# Fitting a minibinder to a Holliday junction resolvase

How does a small protein grip a surface that is both charged and greasy? This site on a Holliday junction resolvase, an enzyme that cuts four-way DNA junctions, mixes arginine, lysine and glutamate with tyrosine, valine and methionine. A binder has to cover the nonpolar groups while leaving each charge with either water or a partner.

The target sequence is: MKLKIEIEGIPPSVNHAYRKRGNGYGMYMTATAREFKEYVHYLAVKAMRKAKWTRLPNDKSFYKMKVYFYFKNRRHPDPNNLLKILIDALEGVVFENDRNIDIETNSSITGENKTLVVFEK

The 64-residue starting binder is: SIEELKEKLKEILKKYPDRQELMDEVFRFLGENADDSPAFDELSEGSYETIKKDPKSFEKYLNQ

Each variant makes one or more swaps in the running best and is compared with it. All structures and binding changes here are computed, not measured.

## Asp36→Ser

Binder Asp36 sits in a loop and forms a salt bridge with target Arg49. Can a neutral serine take its place?

The swap is predicted to diminish binding, so the starting design stays. No reliable bound structure emerges, but losing a negative charge beside the arginine is a plausible cause.

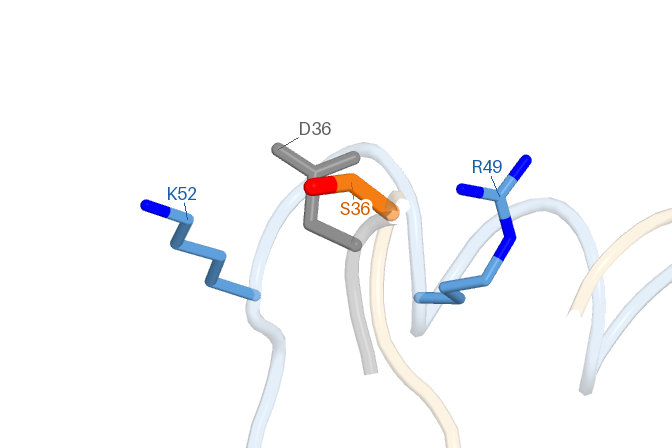
Asp36→Ser near target Arg49 and Lys52, with the old side chain gray, the new one orange and target residues blue. These views use one predicted model apiece and draw its polar contacts as dashes; a bond that most other predictions lack is treated as absent in the text.

## Pro17→Thr

Binder Pro17, another loop residue, makes no lasting contact with the target. What does threonine do here?

It is predicted to diminish binding and is dropped. The variant's placement is uncertain, and contacts offer no explanation. Proline restricts the backbone, so it may help shape the turn into helix 2.

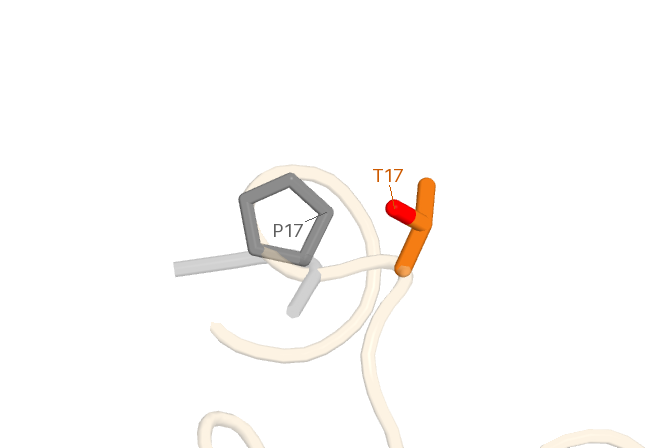
Pro17→Thr, with no target residue close enough to draw.

## Gly31→Ala/Asn63→Ser

In the binder's helix 2, Gly31 only grazes target Val45, while Asn63 in helix 4 has no regular target partner. What comes of these small swaps?

Together they are predicted to boost binding, and the variant becomes the running best. Ala31 nestles against target Met48 and Val93. Binder Asp24 gains a salt bridge to target Lys37, and binder Arg28 and Glu32 reach target Arg55. Alanine's methyl group probably fills a nonpolar gap and steadies the helix, though its effect cannot be separated from that of Ser63.

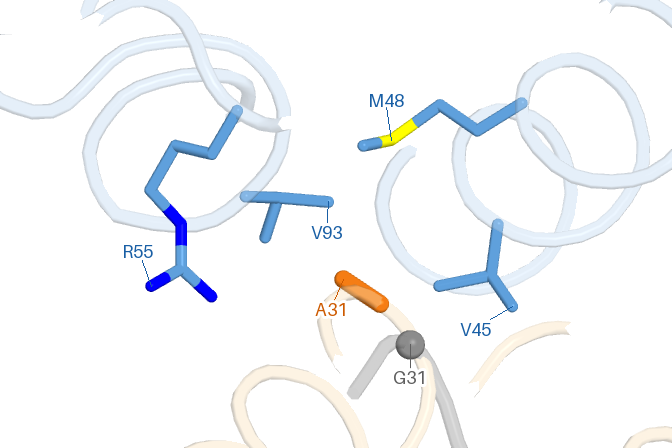
Gly31→Ala with target Val45, Met48, Arg55 and Val93.

## Asp24→Leu/Arg28→Glu/Asp36→Leu/Ser37→Glu

On binder helix 2, Asp24 pairs with target Arg34 and Lys37, and Arg28 makes a backbone hydrogen bond with target Arg55. In the binder's loop, Asp36 pairs with target Arg49, which Ser37 brushes. How does a new charge pattern fare?

This one is predicted to diminish binding sharply and is discarded. There is no dependable structure to inspect, but leucines cannot replace the aspartates' salt bridges, which may contribute.

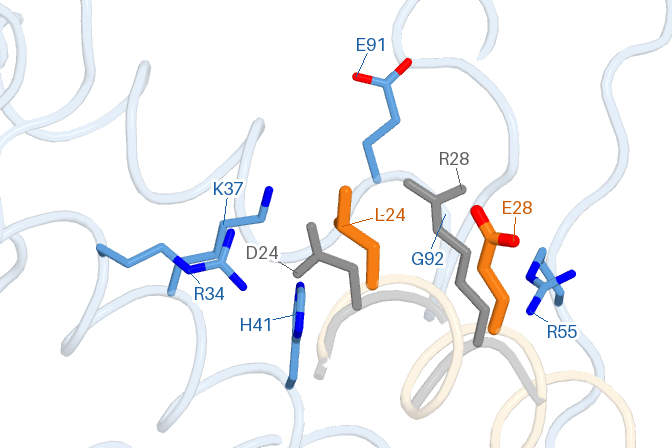
Asp24→Leu/Arg28→Glu with target Arg34, Lys37, His41 and Arg55.

## Leu13→Phe

Binder Leu13 lies in helix 1, without steady target contact. Does an aromatic ring matter there?

Phenylalanine is predicted to diminish binding greatly, so leucine stays. The binding arrangement is unclear, and interface contacts don't explain the loss. The ring may crowd the binder's own helices.

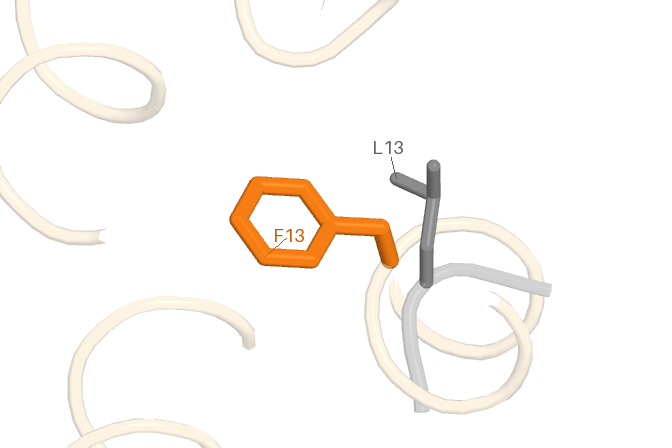
Leu13→Phe, with no target residue within drawing range.

## Arg28→Thr

Can threonine stand in for binder Arg28, with its backbone hydrogen bond to target Arg55?

The change is predicted to diminish binding and is not kept. The variant cannot be placed with confidence. Threonine is short and branches next to the backbone, so it may sacrifice both reach and helix stability.

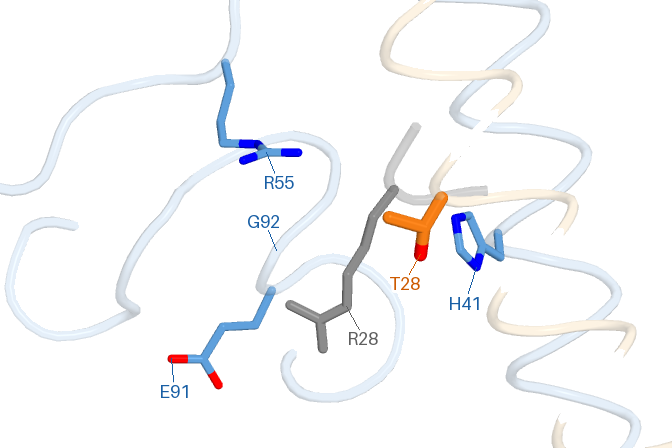
Arg28→Thr with target His41, Arg55, Glu91 and Gly92.

## Arg19→Met/Phe27→Leu/Ala31→Glu/Phe40→Leu

Binder Arg19 pairs with target Glu38, close to the like charge of target Arg34. Binder Phe27 rests on target His41, Tyr42 and Val45; binder Ala31 on target Met48 and Val93; and binder Phe40 on target Val45 and Arg49. What if all four change?

The combination is predicted to diminish binding steeply, leaving the running best in place. No trustworthy complex results. Smaller nonpolar side chains, a missing salt bridge and a charge facing a greasy patch could each be responsible.

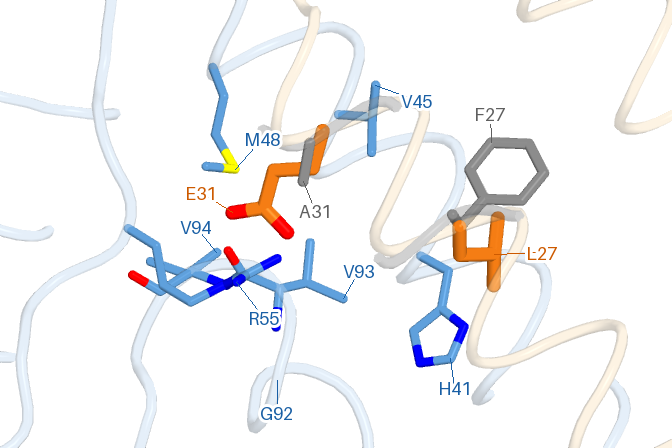
Phe27→Leu/Ala31→Glu with target His41, Val45, Met48 and Val93.

## Ser44→Leu

From binder helix 3, Ser44 just skims target Tyr42 and Val45. How does a larger, nonpolar side chain do?

Leucine is predicted to boost binding and is carried forward. It lies against target Tyr42, Val45 and Lys46, probably burying surface that serine leaves exposed. Even lysine offers a hydrocarbon stem to lean on. Elsewhere, binder Asp35 gains a backbone hydrogen bond with target Arg49, while binder Gln20 and Asp24 lose their polar links to target Arg34.

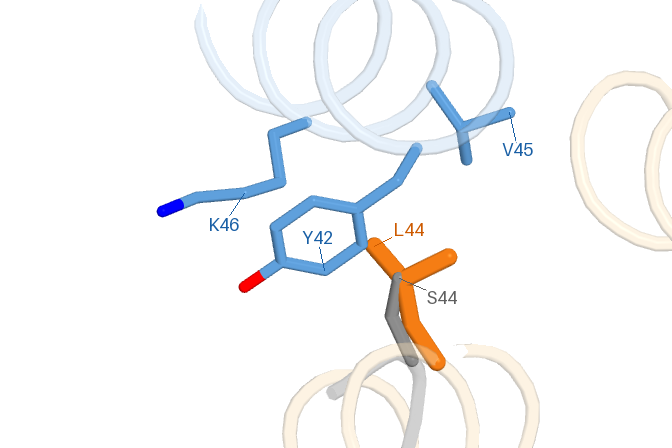
Ser44→Leu with target Tyr42, Val45 and Lys46.

## Phe58→Leu

Binder Phe58, in helix 4, has no persistent contact with the target. What follows from trading its ring for leucine?

The swap is predicted to boost binding substantially, giving a new running best. Leu58 also stays off the interface, but binder Glu45 now presses against and hydrogen-bonds to target Tyr42, and forms a salt bridge with target Lys46. The effect seems indirect, perhaps through internal repacking that adjusts helix 3.

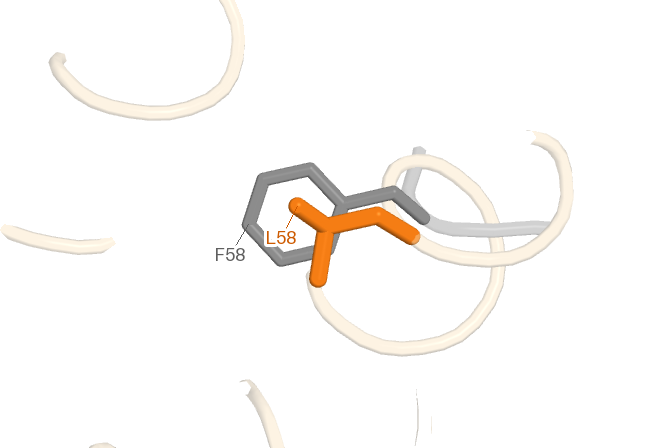
Phe58→Leu, with no target residue near enough to show.

## Met23→Trp/Asp35→Glu/Asp36→Asn/Ile51→Val

Binder Met23 leans on target Glu38, which binder Ile51 scarcely reaches. The binder's Asp35 and Asp36 make backbone hydrogen bonds with target Arg49, and Asp36 now pairs with target Lys52. What happens when both regions change?

These swaps are predicted to diminish binding severely, and none is retained. With the geometry unresolved, tryptophan's bulk and the lost charge at position 36 are only suspects.

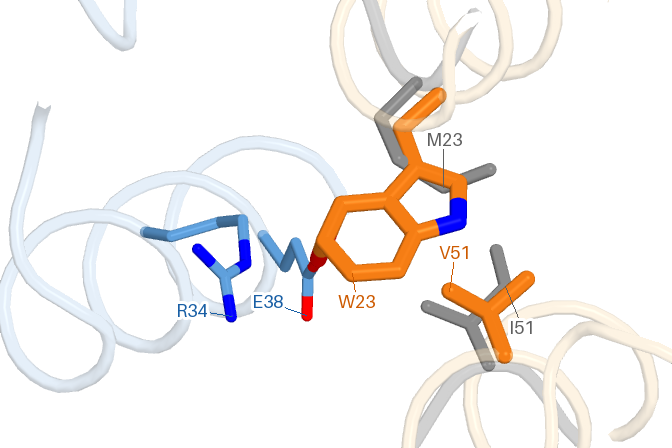
Met23→Trp/Ile51→Val with target Arg34 and Glu38.

## Arg28→Lys

Binder Arg28 now lies against target Arg55 despite their like charges, keeps its backbone hydrogen bond there, and pairs with target Glu96. Is lysine equivalent?

Lysine is predicted to diminish binding, so arginine remains. Only the backbone hydrogen bond survives. Since threonine also falls short, the position appears to favor arginine's reach and flat guanidinium group, beyond positive charge alone.

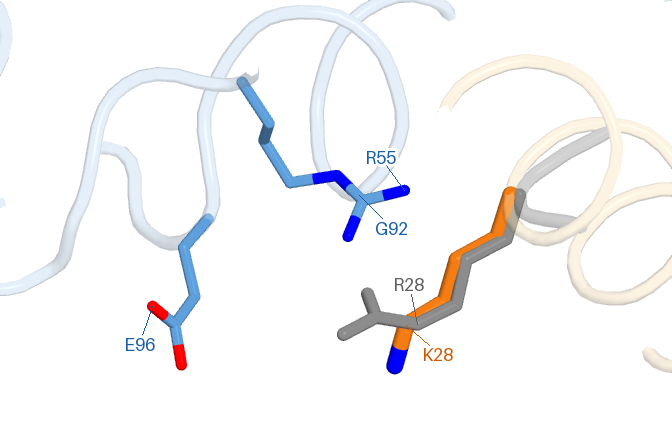
Arg28→Lys with target Arg55, Gly92 and Glu96.

## Met23→Leu

Binder Met23 rests against target Glu38 from helix 2. What about leucine, a nonpolar residue of similar size?

It is predicted to diminish binding by a wide margin and is set aside. Leu23 still touches target Glu38, now joined by binder Tyr48 and Ile51. However, binder Arg19 loses its packing against target Arg34, as does binder Gln20 against target Met29. A branched side chain may seat this end of the helix differently from flexible methionine.

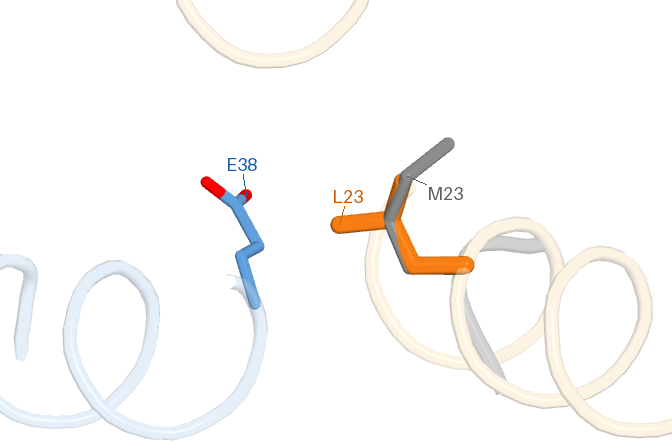
Met23→Leu beside target Glu38.

## Gln20→His/Leu30→Ala/Asp35→Glu/Ser47→Val

Binder Gln20 touches target Met29, binder Leu30 grazes target Val45, and binder Asp35 shares a backbone hydrogen bond with target Arg49. Binder Ser47 has no steady target partner. Where does changing them together lead?

The set is predicted to diminish binding heavily and is dropped. His20 meets target Arg34 and hydrogen-bonds to target Glu38, while Ala30 and Glu35 make backbone hydrogen bonds with target Arg49. Binder Arg19 loses target Arg34, and binder Asp24 loses target Lys37. Trimming Leu30 might loosen the binder's core, but no single cause is isolated.

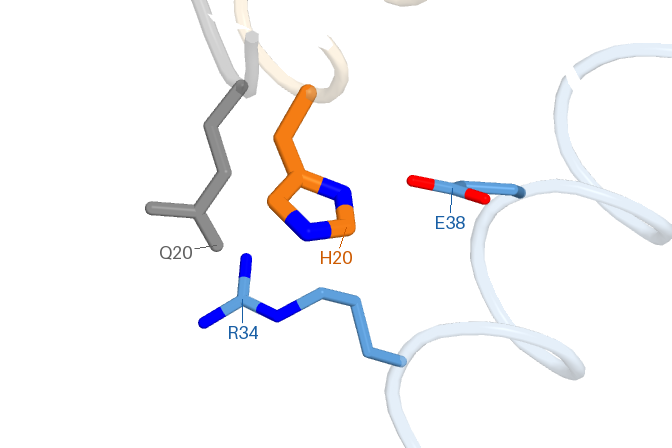
Gln20→His with target Arg34 and Glu38.

## Phe27→Asn/Arg28→Trp/Phe40→Tyr/Leu44→Val

The binder's Phe27, Phe40 and Leu44 collectively cover target His41, Tyr42, Val45, Lys46 and Arg49, while binder Arg28 engages target Arg55 and Glu96. How does this central patch respond to remodelling?

The swaps are predicted to diminish binding markedly, and the running best stands. No convincing bound arrangement appears. Asparagine and valine probably cover less nonpolar surface, and tryptophan cannot form arginine's salt bridge.

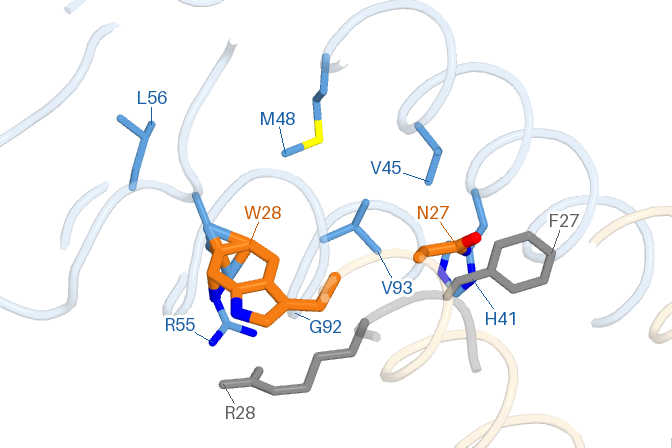
Phe27→Asn/Arg28→Trp with target His41, Val45, Met48 and Arg55.

## Asp24→Ala/Asn33→Lys/Asp35→Met/Ser47→Val

Binder Asp24 pairs with target Lys37 and hydrogen-bonds to target His41, and binder Asp35 has its backbone link to target Arg49. The binder's Asn33 and Ser47 lack steady target contacts. What does a less acidic binder do?

This combination is predicted to boost binding and becomes the running best. Ala24 only brushes target His41, Met35 keeps the backbone bond, and Lys33 and Val47 stay off the interface. Binder Gln20 now hydrogen-bonds to target Lys37, binder Phe27 reaches target Val45, and binder Arg28 bonds to the backbone of target Gly92. Alanine may stabilize helix 2 while glutamine takes over as the lysine's partner, but the credit belongs to the whole set.

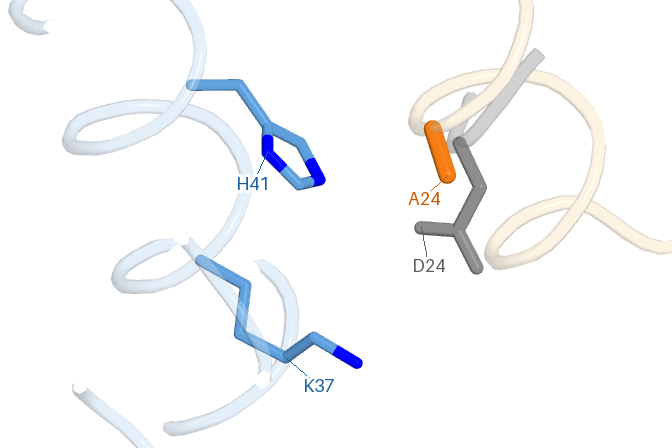
Asp24→Ala with target Lys37 and His41.

## Leu44→Met

Binder Leu44 sits against target Tyr42, Val45 and Lys46. Does methionine suit the same spot?

Methionine is predicted to diminish binding strongly, so leucine is kept. Met44 touches the same residues, though binder Glu45 loses its hydrogen bond to target Tyr42. Contacts hardly explain so large a change. Leucine may offer bulk that serine lacks, with less flexibility to surrender than methionine.

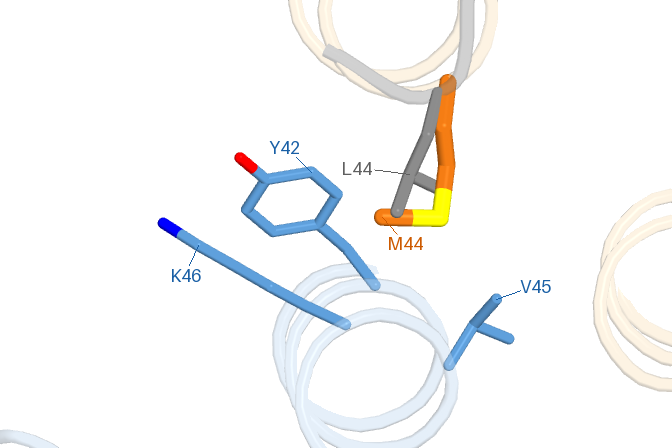
Leu44→Met with target Tyr42, Val45 and Lys46.

## Gln20→His

Binder Gln20 touches target Met29 and hydrogen-bonds to target Lys37. What does histidine do on its own?

Alone, it is predicted to diminish binding and is not adopted. His20 contacts both residues but lacks the hydrogen bond, suggesting that glutamine's flexible amide fits better. Farther away, binder Asp41 gains packing against target Arg49, while binder Ser37 and Glu45 lose hydrogen bonds to target Arg49 and Tyr42, respectively.

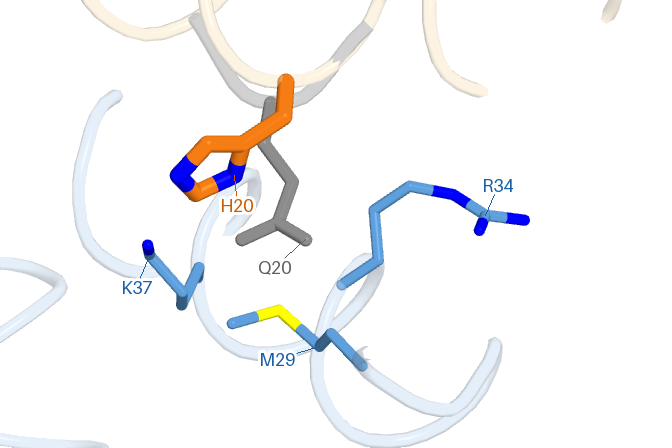
Gln20→His with target Met29, Arg34 and Lys37.

## What this target wants

The best design overall carries Asp24→Ala/Gly31→Ala/Asn33→Lys/Asp35→Met/Ser44→Leu/Ser47→Val/Phe58→Leu/Asn63→Ser. Together these swaps are predicted to boost binding greatly over the start, with a confidently modelled interface.

Its sequence is: SIEELKEKLKEILKKYPDRQELMAEVFRFLAEKAMDSPAFDELLEGVYETIKKDPKSLEKYLSQ

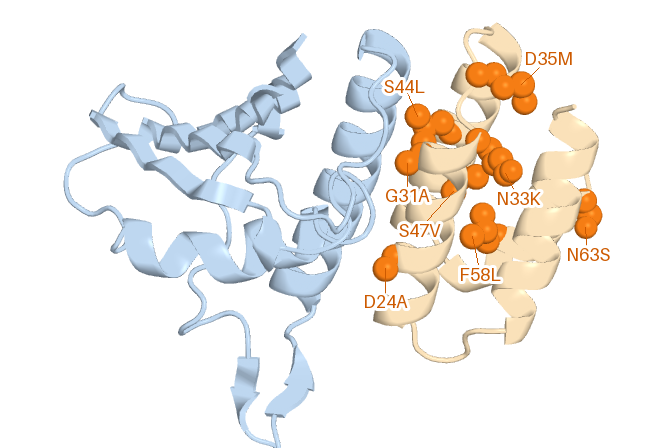
The final complex, with the target pale blue, the binder pale orange and side chains that differ from the start as orange spheres.

The predictions favor a nonpolar center on binder helices 2 and 3, where Phe27, Phe40, Leu44 and Tyr48 cover the target helix from Tyr39 to Arg49, and a small Ala31 meets target Met48. Leucine at position 44 has direct support from single swaps. Positions 27, 31 and 40 change only in groups, and 48 is untested.

Around that center, they favor well-fitted polar partners: binder Arg28 for target Arg55, Gly92 and Glu96, binder Gln20 for target Lys37, and an acidic binder Asp36, alongside Asp41, for target Arg49. Beside target Glu38, they prefer methionine to leucine at binder position 23. Not every salt bridge is needed, as the removal of binder Asp24 shows.

Away from the interface, the predictions favor Leu13, Pro17 and Leu58 in the binder. They argue against phenylalanine at 13 or 58, against rebuilding the central patch wholesale, and against assuming that similar side chains are interchangeable at 23, 28 or 44.